# Mutating a nanobody against a thioesterase domain-containing protein

Target, a thioesterase domain-containing protein: MQIRTHLSIQRKWVGQALEVETDHFARASLVTTDAMVVDERGLVHGGFSFGLADYAAMLAVNHPNVVLTSVRVNFVHPVKVGDILLALARVVEKKENKRKVQVEIRVADHAVLEGEFYCVILEKHVFDIVGSSEN

Starting nanobody (each chain is numbered sequentially): DVQLVESGGGLVQAGGSLRLSCAASGFTSRDLAEYWGRQAPGKGREWVSDINADGSTTYYASSVKGRFTISRDNAKNTLYLQMNNLKPEDTALYYCVKIYQPEETDVGNVWGQGTQVTVSS

Here is the predicted structure of the unmutated complex.
């Protein structure tokens, strides 16, 4: 598998790639840790489930200039510290430079997140577009 | 350390059934999930079905839901895929993958070589 996007991302915060099929699907995992909890009961902040989902979605497109534009997600089950999150992301629509990616995250016995990630493949880095064209 | 060997593929007519097996051997630290994927000739890989480590939760791609059943026998360390009402578009190399935890902060996977399924019309 050859990863062409998000090369500087920190796997401890967003997870690691397990399988990447360019412009088709990806799998990624995240081991949840004490650094991610919101309380003494070990509830994991939803941002880490989201971060894994977004990473998996970008891996499924696997283009150096892919950017996220919008998302529809449901957090369908809480995550407890020590849970190992497994994400499956699938490119389900392609139209020109736009992609719709469907993501599901599971722990051992249940889904924890379901969502649709809308992204675009830009011709160059987003900072070269946004930073240069504000006139 | 872990090796996966698929079996049970073959040539079958449309509407028929096959049962695939994936036997795991060697040391396995902590199993997290197992799944079947497939790859048709000249195509990219496709997800088929997942099962969690204790076998209690299963997931299916929409193209196979209702026709395929994933299961496992933990005593035999073997993953199964029962494929019913097979269609020509199910023709592919079917492979199994095991996702496991070799260390507390790491997740790994291991791949089988695959078993060929050919569905004739």
């Amino acid at each position: 598998m050859q990863i062409r996007t998000h090369l500087s991302i920190q796997r401890k915060w967003v997870g690691q790639a397990l399988e990447v099929e360019t412009d088709h699907f990806a799998r990624a995992s995240l081991v949840t840790t004490d650094a991610m909890v919101v309380d003494e009961r070990g509830l994991v902040h939803g941002g880490f489930s989201f971060g894994l989902a977004d990473y998996a979605a970008m891996l499924a497109v696997n283009h150096p200039n892919v950017v996220l534009t919008s998302v529809r997600v449901n957090f369908v089950h809480p995550v407890k510290v020590g849970d190992i999150l497994l994400a499956l992301a699938r490119v389900v629509e392609k139209k020109e430079n736009k992609r719709k990616v469907q993501v599901e995250i599971r722990v051992a016995d249940h889904a924890v997140l379901e969502g649709e990630f809308y992204c675009v493949i830009l011709e160059k880095h987003v900072f070269d577009i946004v930073g240069s064209s504000e006139n | 350390d872990v090796q996966l060997v698929e079996s049970g593929g073959g040539l079958v007519q449309a509407g028929g059934s096959l049962r695939l097996s994936c036997a795991a051997s060697g040391f396995t630290s902590r199993d997290l999930a197992e799944y079947w994927g497939r790859q048709a000739p000249g195509k990219g890989r496709e997800w088929v079905s997942d099962i969690n480590a204790d076998g209690s939760t299963t997931y299916y791609a929409s193209s196979v839901k209702g026709r395929f059943t994933i299961s496992r026998d933990n005593a035999k360390n073997t993953l199964y895929l029962q494929m019913n009402n097979l269609k020509p578009e199910d023709t592919a190399l079917y492979y199994c993958v095991k996702i496991y935890q070799p260390e507390e902060t790491d997740v790994g996977n291991v791949w089988g070589q695959g078993t060929q399924v050919t569905v004739s019309s």

All structures and outcomes here are computed predictions, not measurements, and real binding may differ.

## 1. Y35K, N52Y, D106Y, N109M

Binder Tyr35 in CDR1 hydrogen-bonds to target Glu19 and rests against Arg27, while CDR2's Asn52 grazes target Ala108 and Asp109. In CDR3, Asp106 brushes target Gln16, and Asn109 hydrogen-bonds to the target's Leu18 backbone.

With these mutations, predicted affinity drops sharply. No reliable binding pose emerges. Losing two hydrogen-bonding side chains is a plausible cause, though no single mutation can be blamed.

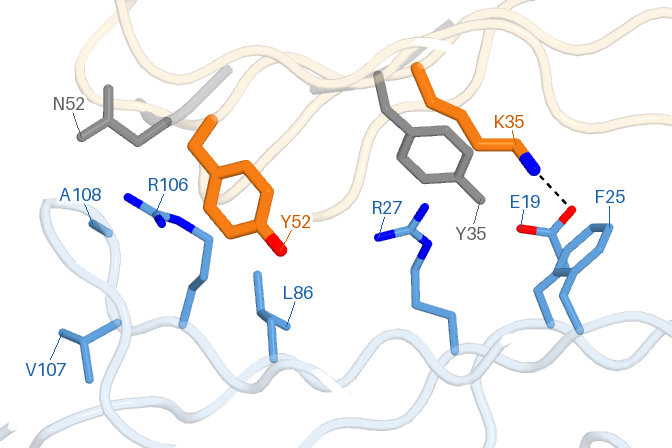
N52Y and Y35K (old side chains gray, new orange), with target residues including Glu19, Arg27 and Ala108 in blue. In every panel, a dashed line is a polar contact in that particular model; a bond that most other predictions lack is treated as absent in the text.

## 2. A33E, T57S

CDR1's Ala33 lightly touches target Leu86, as CDR2's Thr57 does target Asp109.

The affinity prediction comes back flat, so the baseline stays. Glu33 forms a salt bridge to target Arg27 and leans on Leu86, while Ser57 still only grazes the target. Binder Tyr59 loses its contact with target Glu104, perhaps offsetting the gain.

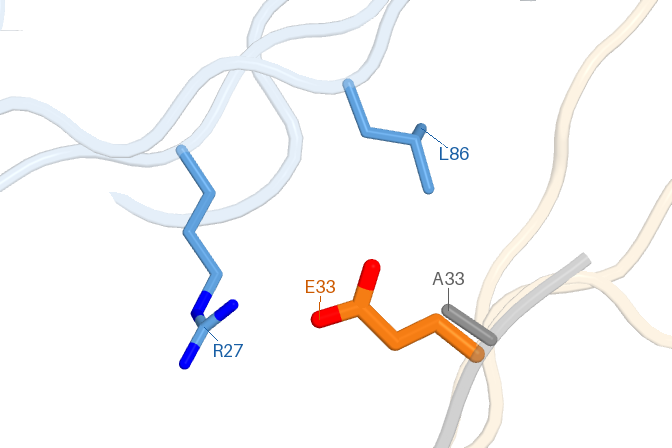
A33E beside target Arg27 and Leu86.

## 3. A33V, Y35L

Aliphatic side chains replace binder Ala33, near target Leu86, and binder Tyr35, the partner of target Glu19 and Arg27.

Against the baseline, this candidate is expected to bind far more weakly. It cannot be placed with confidence. Leucine lacks tyrosine's hydroxyl and flat ring, which probably suit those charged neighbours, although Val33 may also contribute.

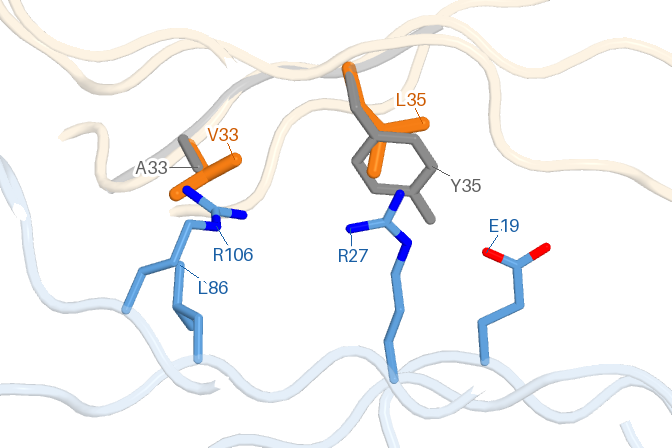
Y35L and A33V overlaid on the earlier pose, with target Glu19, Arg27 and Leu86.

## 4. S56R, P102V

Ser56 in CDR2 skims target Asp109, and Pro102 in CDR3 has no consistent target contact.

As a result of this pair, predicted affinity increases, giving a new baseline. Neither new side chain holds a steady contact, but framework Arg45 gains packing against target Glu19 and a hydrogen bond to the target's Val20 backbone. The benefit may be indirect, and its source is unclear.

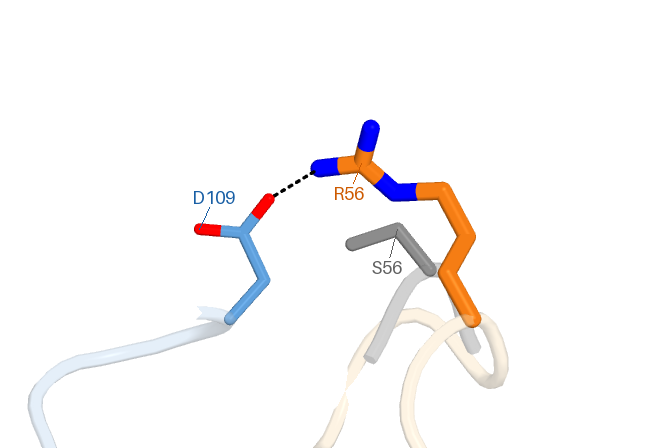
S56R with target Asp109.

## 5. Q101R, D106E

CDR3's Gln101 lies against target Ile84. In this baseline, binder Asp106 makes a salt bridge to target Arg11 and a hydrogen bond to Gln16.

The affinity prediction points down. Arg101 keeps the packing, but Glu106 only brushes target Gln16 and Val31, and binder Arg45 loses its bond to target Val20. The longer glutamate may fit less well, or the added charge at 101 may be costly.

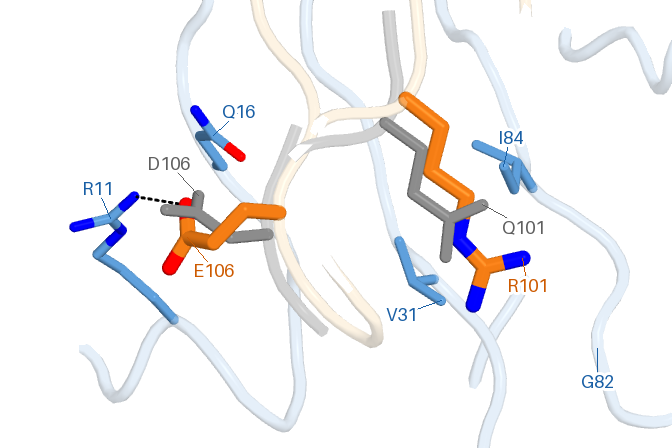
D106E and Q101R with target Arg11, Gln16, Val31 and Ile84.

## 6. Y35D, N52W, T57F, T105W

Binder Tyr35, bonded to target Glu19, becomes acidic. Aromatics replace three glancing binder contacts: Asn52 and Thr57 near target Asp109, and CDR3's Thr105 near target Val31 and Thr33.

Compared with the baseline, modelled binding is much weaker, with no dependable pose. Asp35 would probably repel target Glu19, and the large rings may crowd the interface.

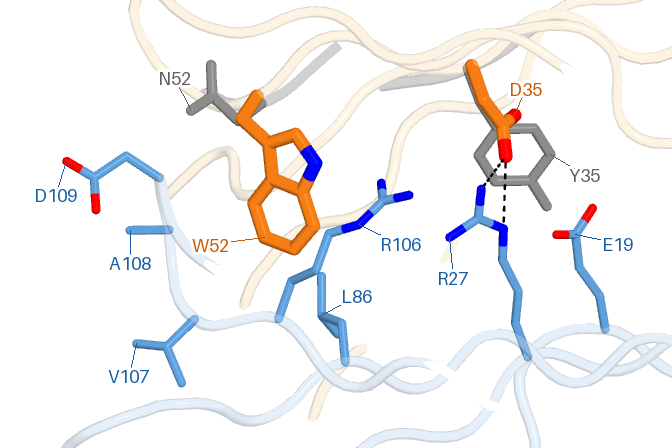
N52W and Y35D with target Glu19, Arg27, Ala108 and Asp109.

## 7. A33W, D50W, Y59E, D106W

In CDR2, Asp50 pairs with target Arg27, and Tyr59 both hydrogen-bonds to and lies against target Arg106. Binder Ala33 borders target Leu86, and binder Asp106 holds target Arg11 and Gln16.

These mutations cause a steep fall in predicted affinity. No convincing complex forms, plausibly because bulky tryptophans replace two salt-bridging residues while the ring at 59 disappears.

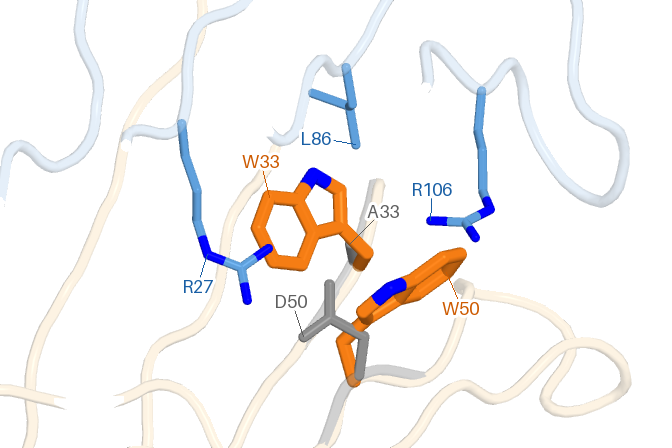
A33W and D50W overlaid on the earlier pose, with target Arg27, Leu86 and Arg106.

## 8. T105V, D106Y, V107T, N109S

All four sit in CDR3. Thr105 skims target Val31 and Thr33, and Asp106 engages target Arg11 and Gln16. Val107 nestles against target Leu18 and Ser29, its backbone bonding to Gln16. Binder Asn109 bonds to the target's Leu18 backbone.

The computed affinity comes back far lower, and the pose is uncertain. Likely costs include the removed charge at 106, a hydroxyl facing hydrophobic Leu18, and shorter reach at 109.

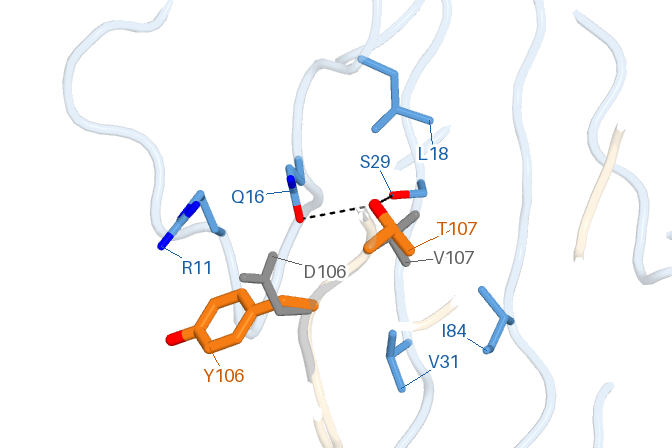
V107T and D106Y with target Arg11, Gln16, Leu18 and Ser29.

## 9. R56K, N109P

Binder Arg56 has no stable partner, whereas binder Asn109 hydrogen-bonds to the backbone of target Leu18.

This candidate is predicted to bind more weakly than the baseline. Lys56 remains unengaged, and Pro109, which cannot donate a hydrogen bond, hardly reaches Leu18. That loss probably outweighs binder Asn52's new hydrogen bond to target Arg106 and packing against Ala108.

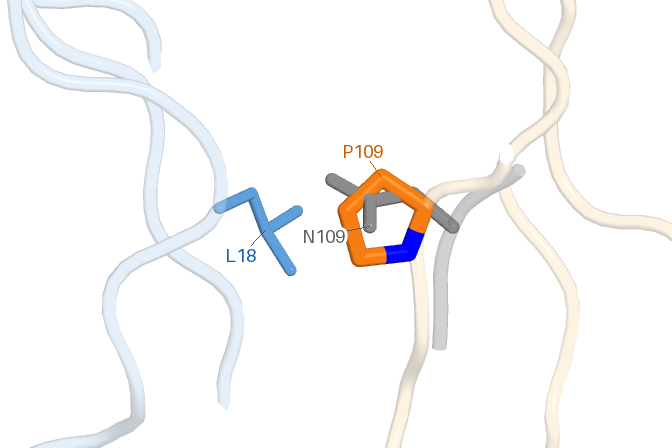
N109P beside target Leu18.

## 10. N52S, D106E

Binder Asn52 sits loosely by target Ala108 and Asp109, while binder Asp106 bonds to target Arg11 and Gln16.

After both mutations, predicted affinity holds, and the baseline is unchanged. Ser52 settles against target Asp109, while Glu106 again gives up both polar contacts. Either Ser52 compensates, or D106E costs little and Q101R was the larger problem in candidate 5.

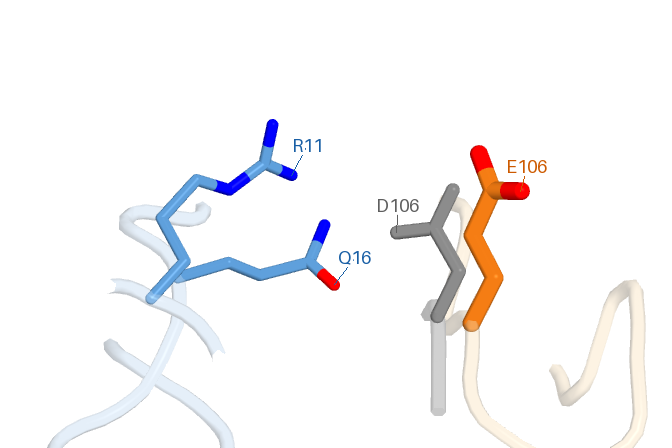
D106E with target Arg11 and Gln16.

## 11. Y59Q, T105Q

Glutamine replaces both binder Tyr59, which packs and hydrogen-bonds with target Arg106, and binder Thr105, at the edge of target Val31 and Thr33.

The affinity prediction is sharply down, without a trustworthy pose. Since Thr105 makes so little contact, I suspect the missing aromatic ring, but this pair doesn't isolate it.

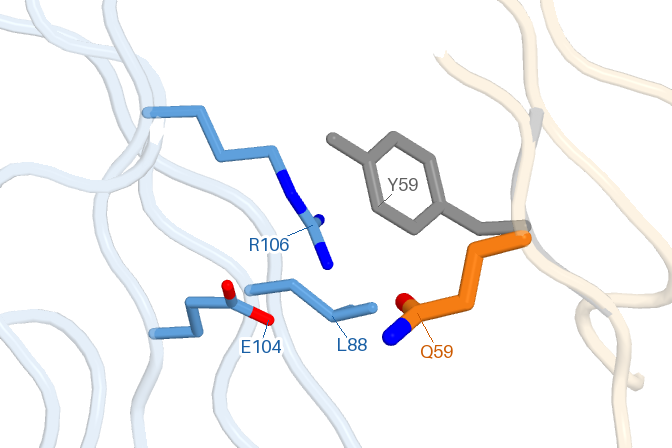
Y59Q overlaid on the earlier pose, with target Leu88, Glu104 and Arg106.

## 12. Y59F, N109Q

Binder Tyr59, hydrogen-bonded to target Arg106, loses its hydroxyl. Binder Asn109, bonded to the target's Leu18 backbone, grows by one carbon.

Relative to the baseline, expected binding is weaker. Phe59 lies against target Glu104 and Arg106 without the hydrogen bond, while Gln109 keeps its bond and adds packing against Leu18. Binder Arg45 also loses hydrogen bonds to target Val20 and His24, so the cost may be spread across several polar contacts.

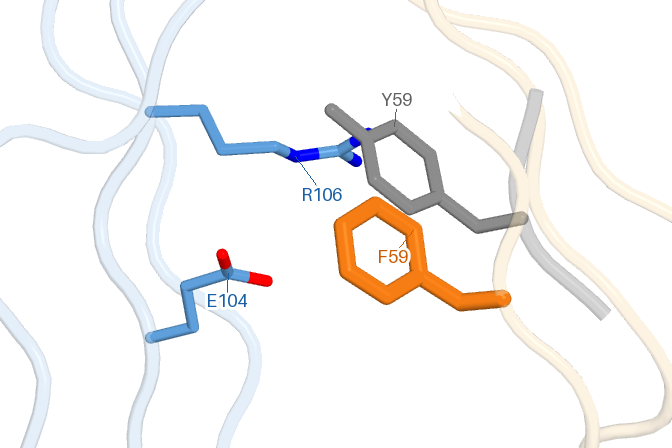
Y59F with target Glu104 and Arg106.

## 13. D54S, E104P

CDR2's Asp54 sits close to another carboxylate, target Asp109. The binder's own Glu104, in CDR3, grazes target Val31.

As a result of these mutations, predicted affinity rises, and both carry forward. Ser54 and binder Asn52 now hydrogen-bond to target Asp109. Pro104 remains a marginal contact, and binder Arg45 loses its packing against target Glu19. Trading charge repulsion for hydrogen bonds is the likeliest explanation, though proline might also stiffen CDR3.

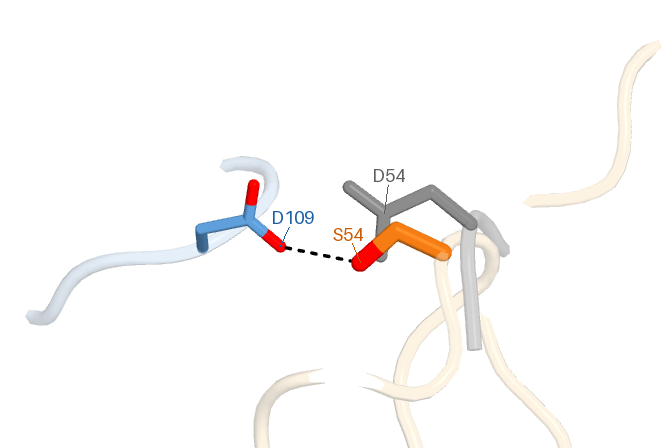
D54S beside target Asp109.

## 14. A33E, N52S, T57S, D106E

Binder Ala33 brushes target Leu86, and binder Asp106 pairs with target Arg11. In CDR2, Asn52 now hydrogen-bonds to target Asp109 and the Ala108 backbone, and Thr57 to the target's Asp109 backbone.

This candidate is predicted to bind tighter than the baseline and replaces it. Glu33 rests on target Leu86, and both it and binder Asp50 form salt bridges to target Arg106. Ser52 bonds to target Asp109, which Ser57 grips through packing and both backbone and side-chain hydrogen bonds. Glu106 loses the salt bridge.

These mutations made little difference as pairs in candidates 2 and 10. They may need each other, or removing binder Asp54 may have let small serines approach target Asp109.

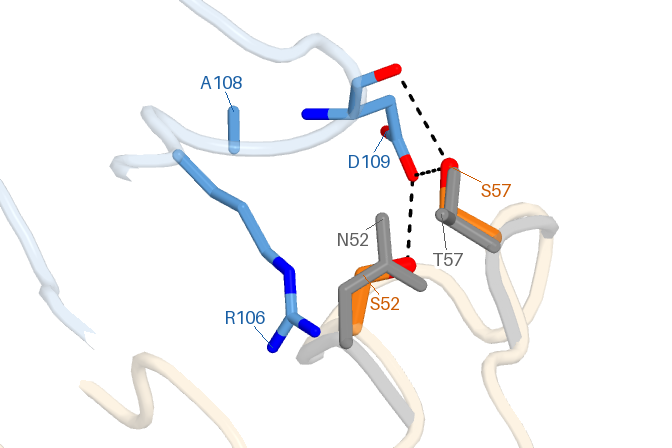
T57S and N52S with target Arg106, Ala108 and Asp109.

## 15. Y35D, Y59D, Q101L, T105M

On the binder, Tyr35 contacts target Glu19 and Arg27, Tyr59 covers target Arg106, Gln101 meets target Ile84, and Thr105 skims target Val31 and Thr33.

The affinity prediction comes back far lower, with no well-defined pose. Although both tyrosines neighbour target arginines, negative charge seems a poor substitute for their rings, perhaps because target Glu19 and Glu104 are also nearby.

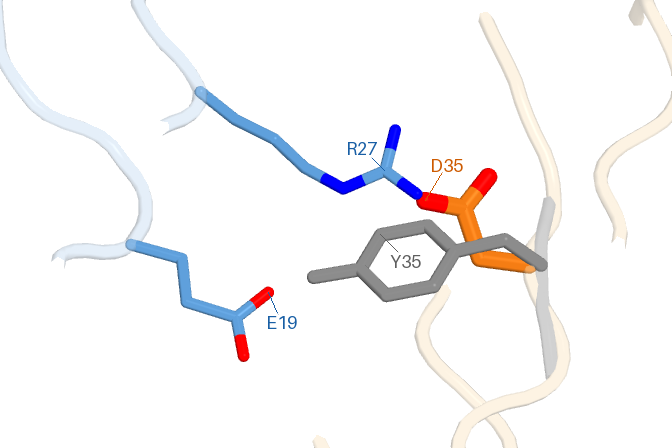
Y35D overlaid on the earlier pose, with target Glu19 and Arg27.

## 16. S54K, Y59R

Positive charges replace binder Ser54, hydrogen-bonded to target Asp109, and binder Tyr59, which lies against target Arg106.

As a result, modelled affinity decreases. Arg59 pairs with target Glu104 and touches Leu88, but sits near the target's positive Arg27 and Arg106. Lys54 scarcely reaches target Asp109, and binder Ser57 loses its hydrogen bonds there. Repulsion and lost bonds probably outweigh the gains, which include a binder Glu33 salt bridge to target Arg27 and a Ser57 hydrogen bond to target Arg106.

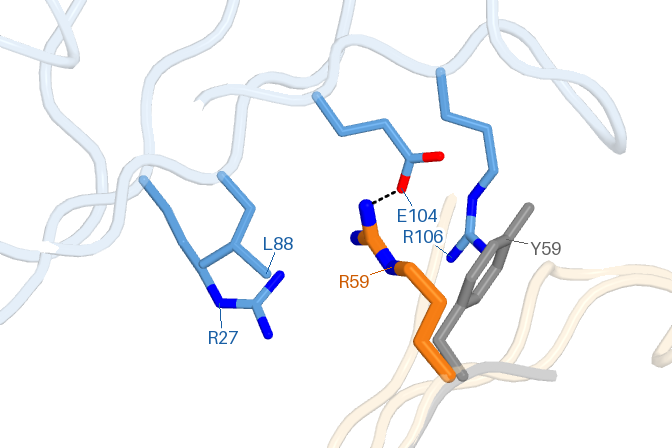
Y59R with target Arg27, Leu88, Glu104 and Arg106.

## 17. S54D, S57Y, Q101L, P104E

Binder Ser54 and Ser57 both hydrogen-bond to target Asp109. In CDR3, Gln101 rests on target Ile84 and Pro104 brushes target Val31.

Versus the baseline, predicted binding is far weaker. Asp54 again puts like charges together, Tyr57 offers only packing, and binder Ser52 also loses its bond to target Asp109. Leu101 and Glu104 keep their predecessors' contacts, which points to the dismantled CDR2 network as the likely cause.

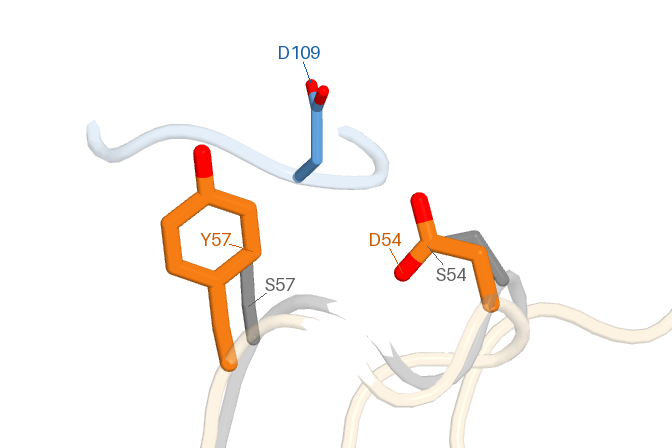
S57Y and S54D beside target Asp109.

## What this target wants from a binder

The best predicted design is candidate 14, which carries A33E, N52S, D54S, S56R, T57S, P102V, E104P and D106E. Its interface is confidently modelled, and it is expected to bind far better than the starting nanobody.

Final sequence: DVQLVESGGGLVQAGGSLRLSCAASGFTSRDLEEYWGRQAPGKGREWVSDISASGRSTYYASSVKGRFTISRDNAKNTLYLQMNNLKPEDTALYYCVKIYQVEPTEVGNVWGQGTQVTVSS

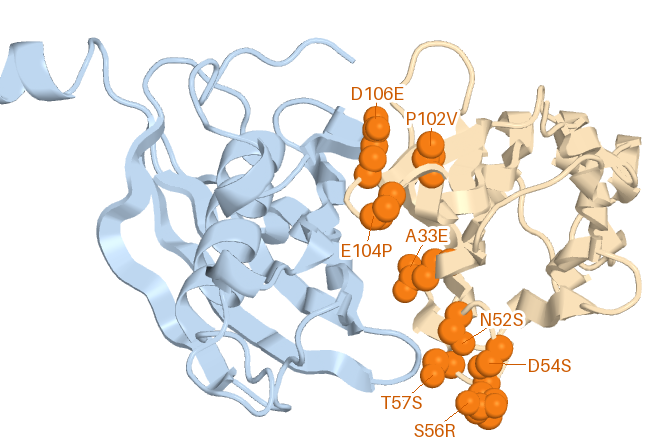
The final complex, with the target pale blue, the binder pale orange and side chains that differ from the start as orange spheres.

Around target Asp109, the predictions favor small hydrogen-bond donors: serines at binder 52, 54 and 57, joined by Arg56, which forms a salt bridge there in the final model. The target's Arg27 and Arg106 patch suits acids at binder 33 and 50 alongside tyrosines at 35 and 59. Every candidate replacing either tyrosine fares worse, though always with other mutations present.

In CDR3, the predictions favor keeping hydrophobic Ile99 and Val107 against target Leu18, with Asn109 bonding to its backbone. Binder Leu32 and Gln101 cover target Ile84. The unmutated framework contributes too: Arg45 pairs with target Glu19 and Glu21, Trp47 lies on target Leu88 and Arg90, and Trp111 on target Glu19.

The predictions argue against an acid at binder 54, a charge of either sign replacing Tyr35 or Tyr59, proline at 109, and several bulky aromatics added at once.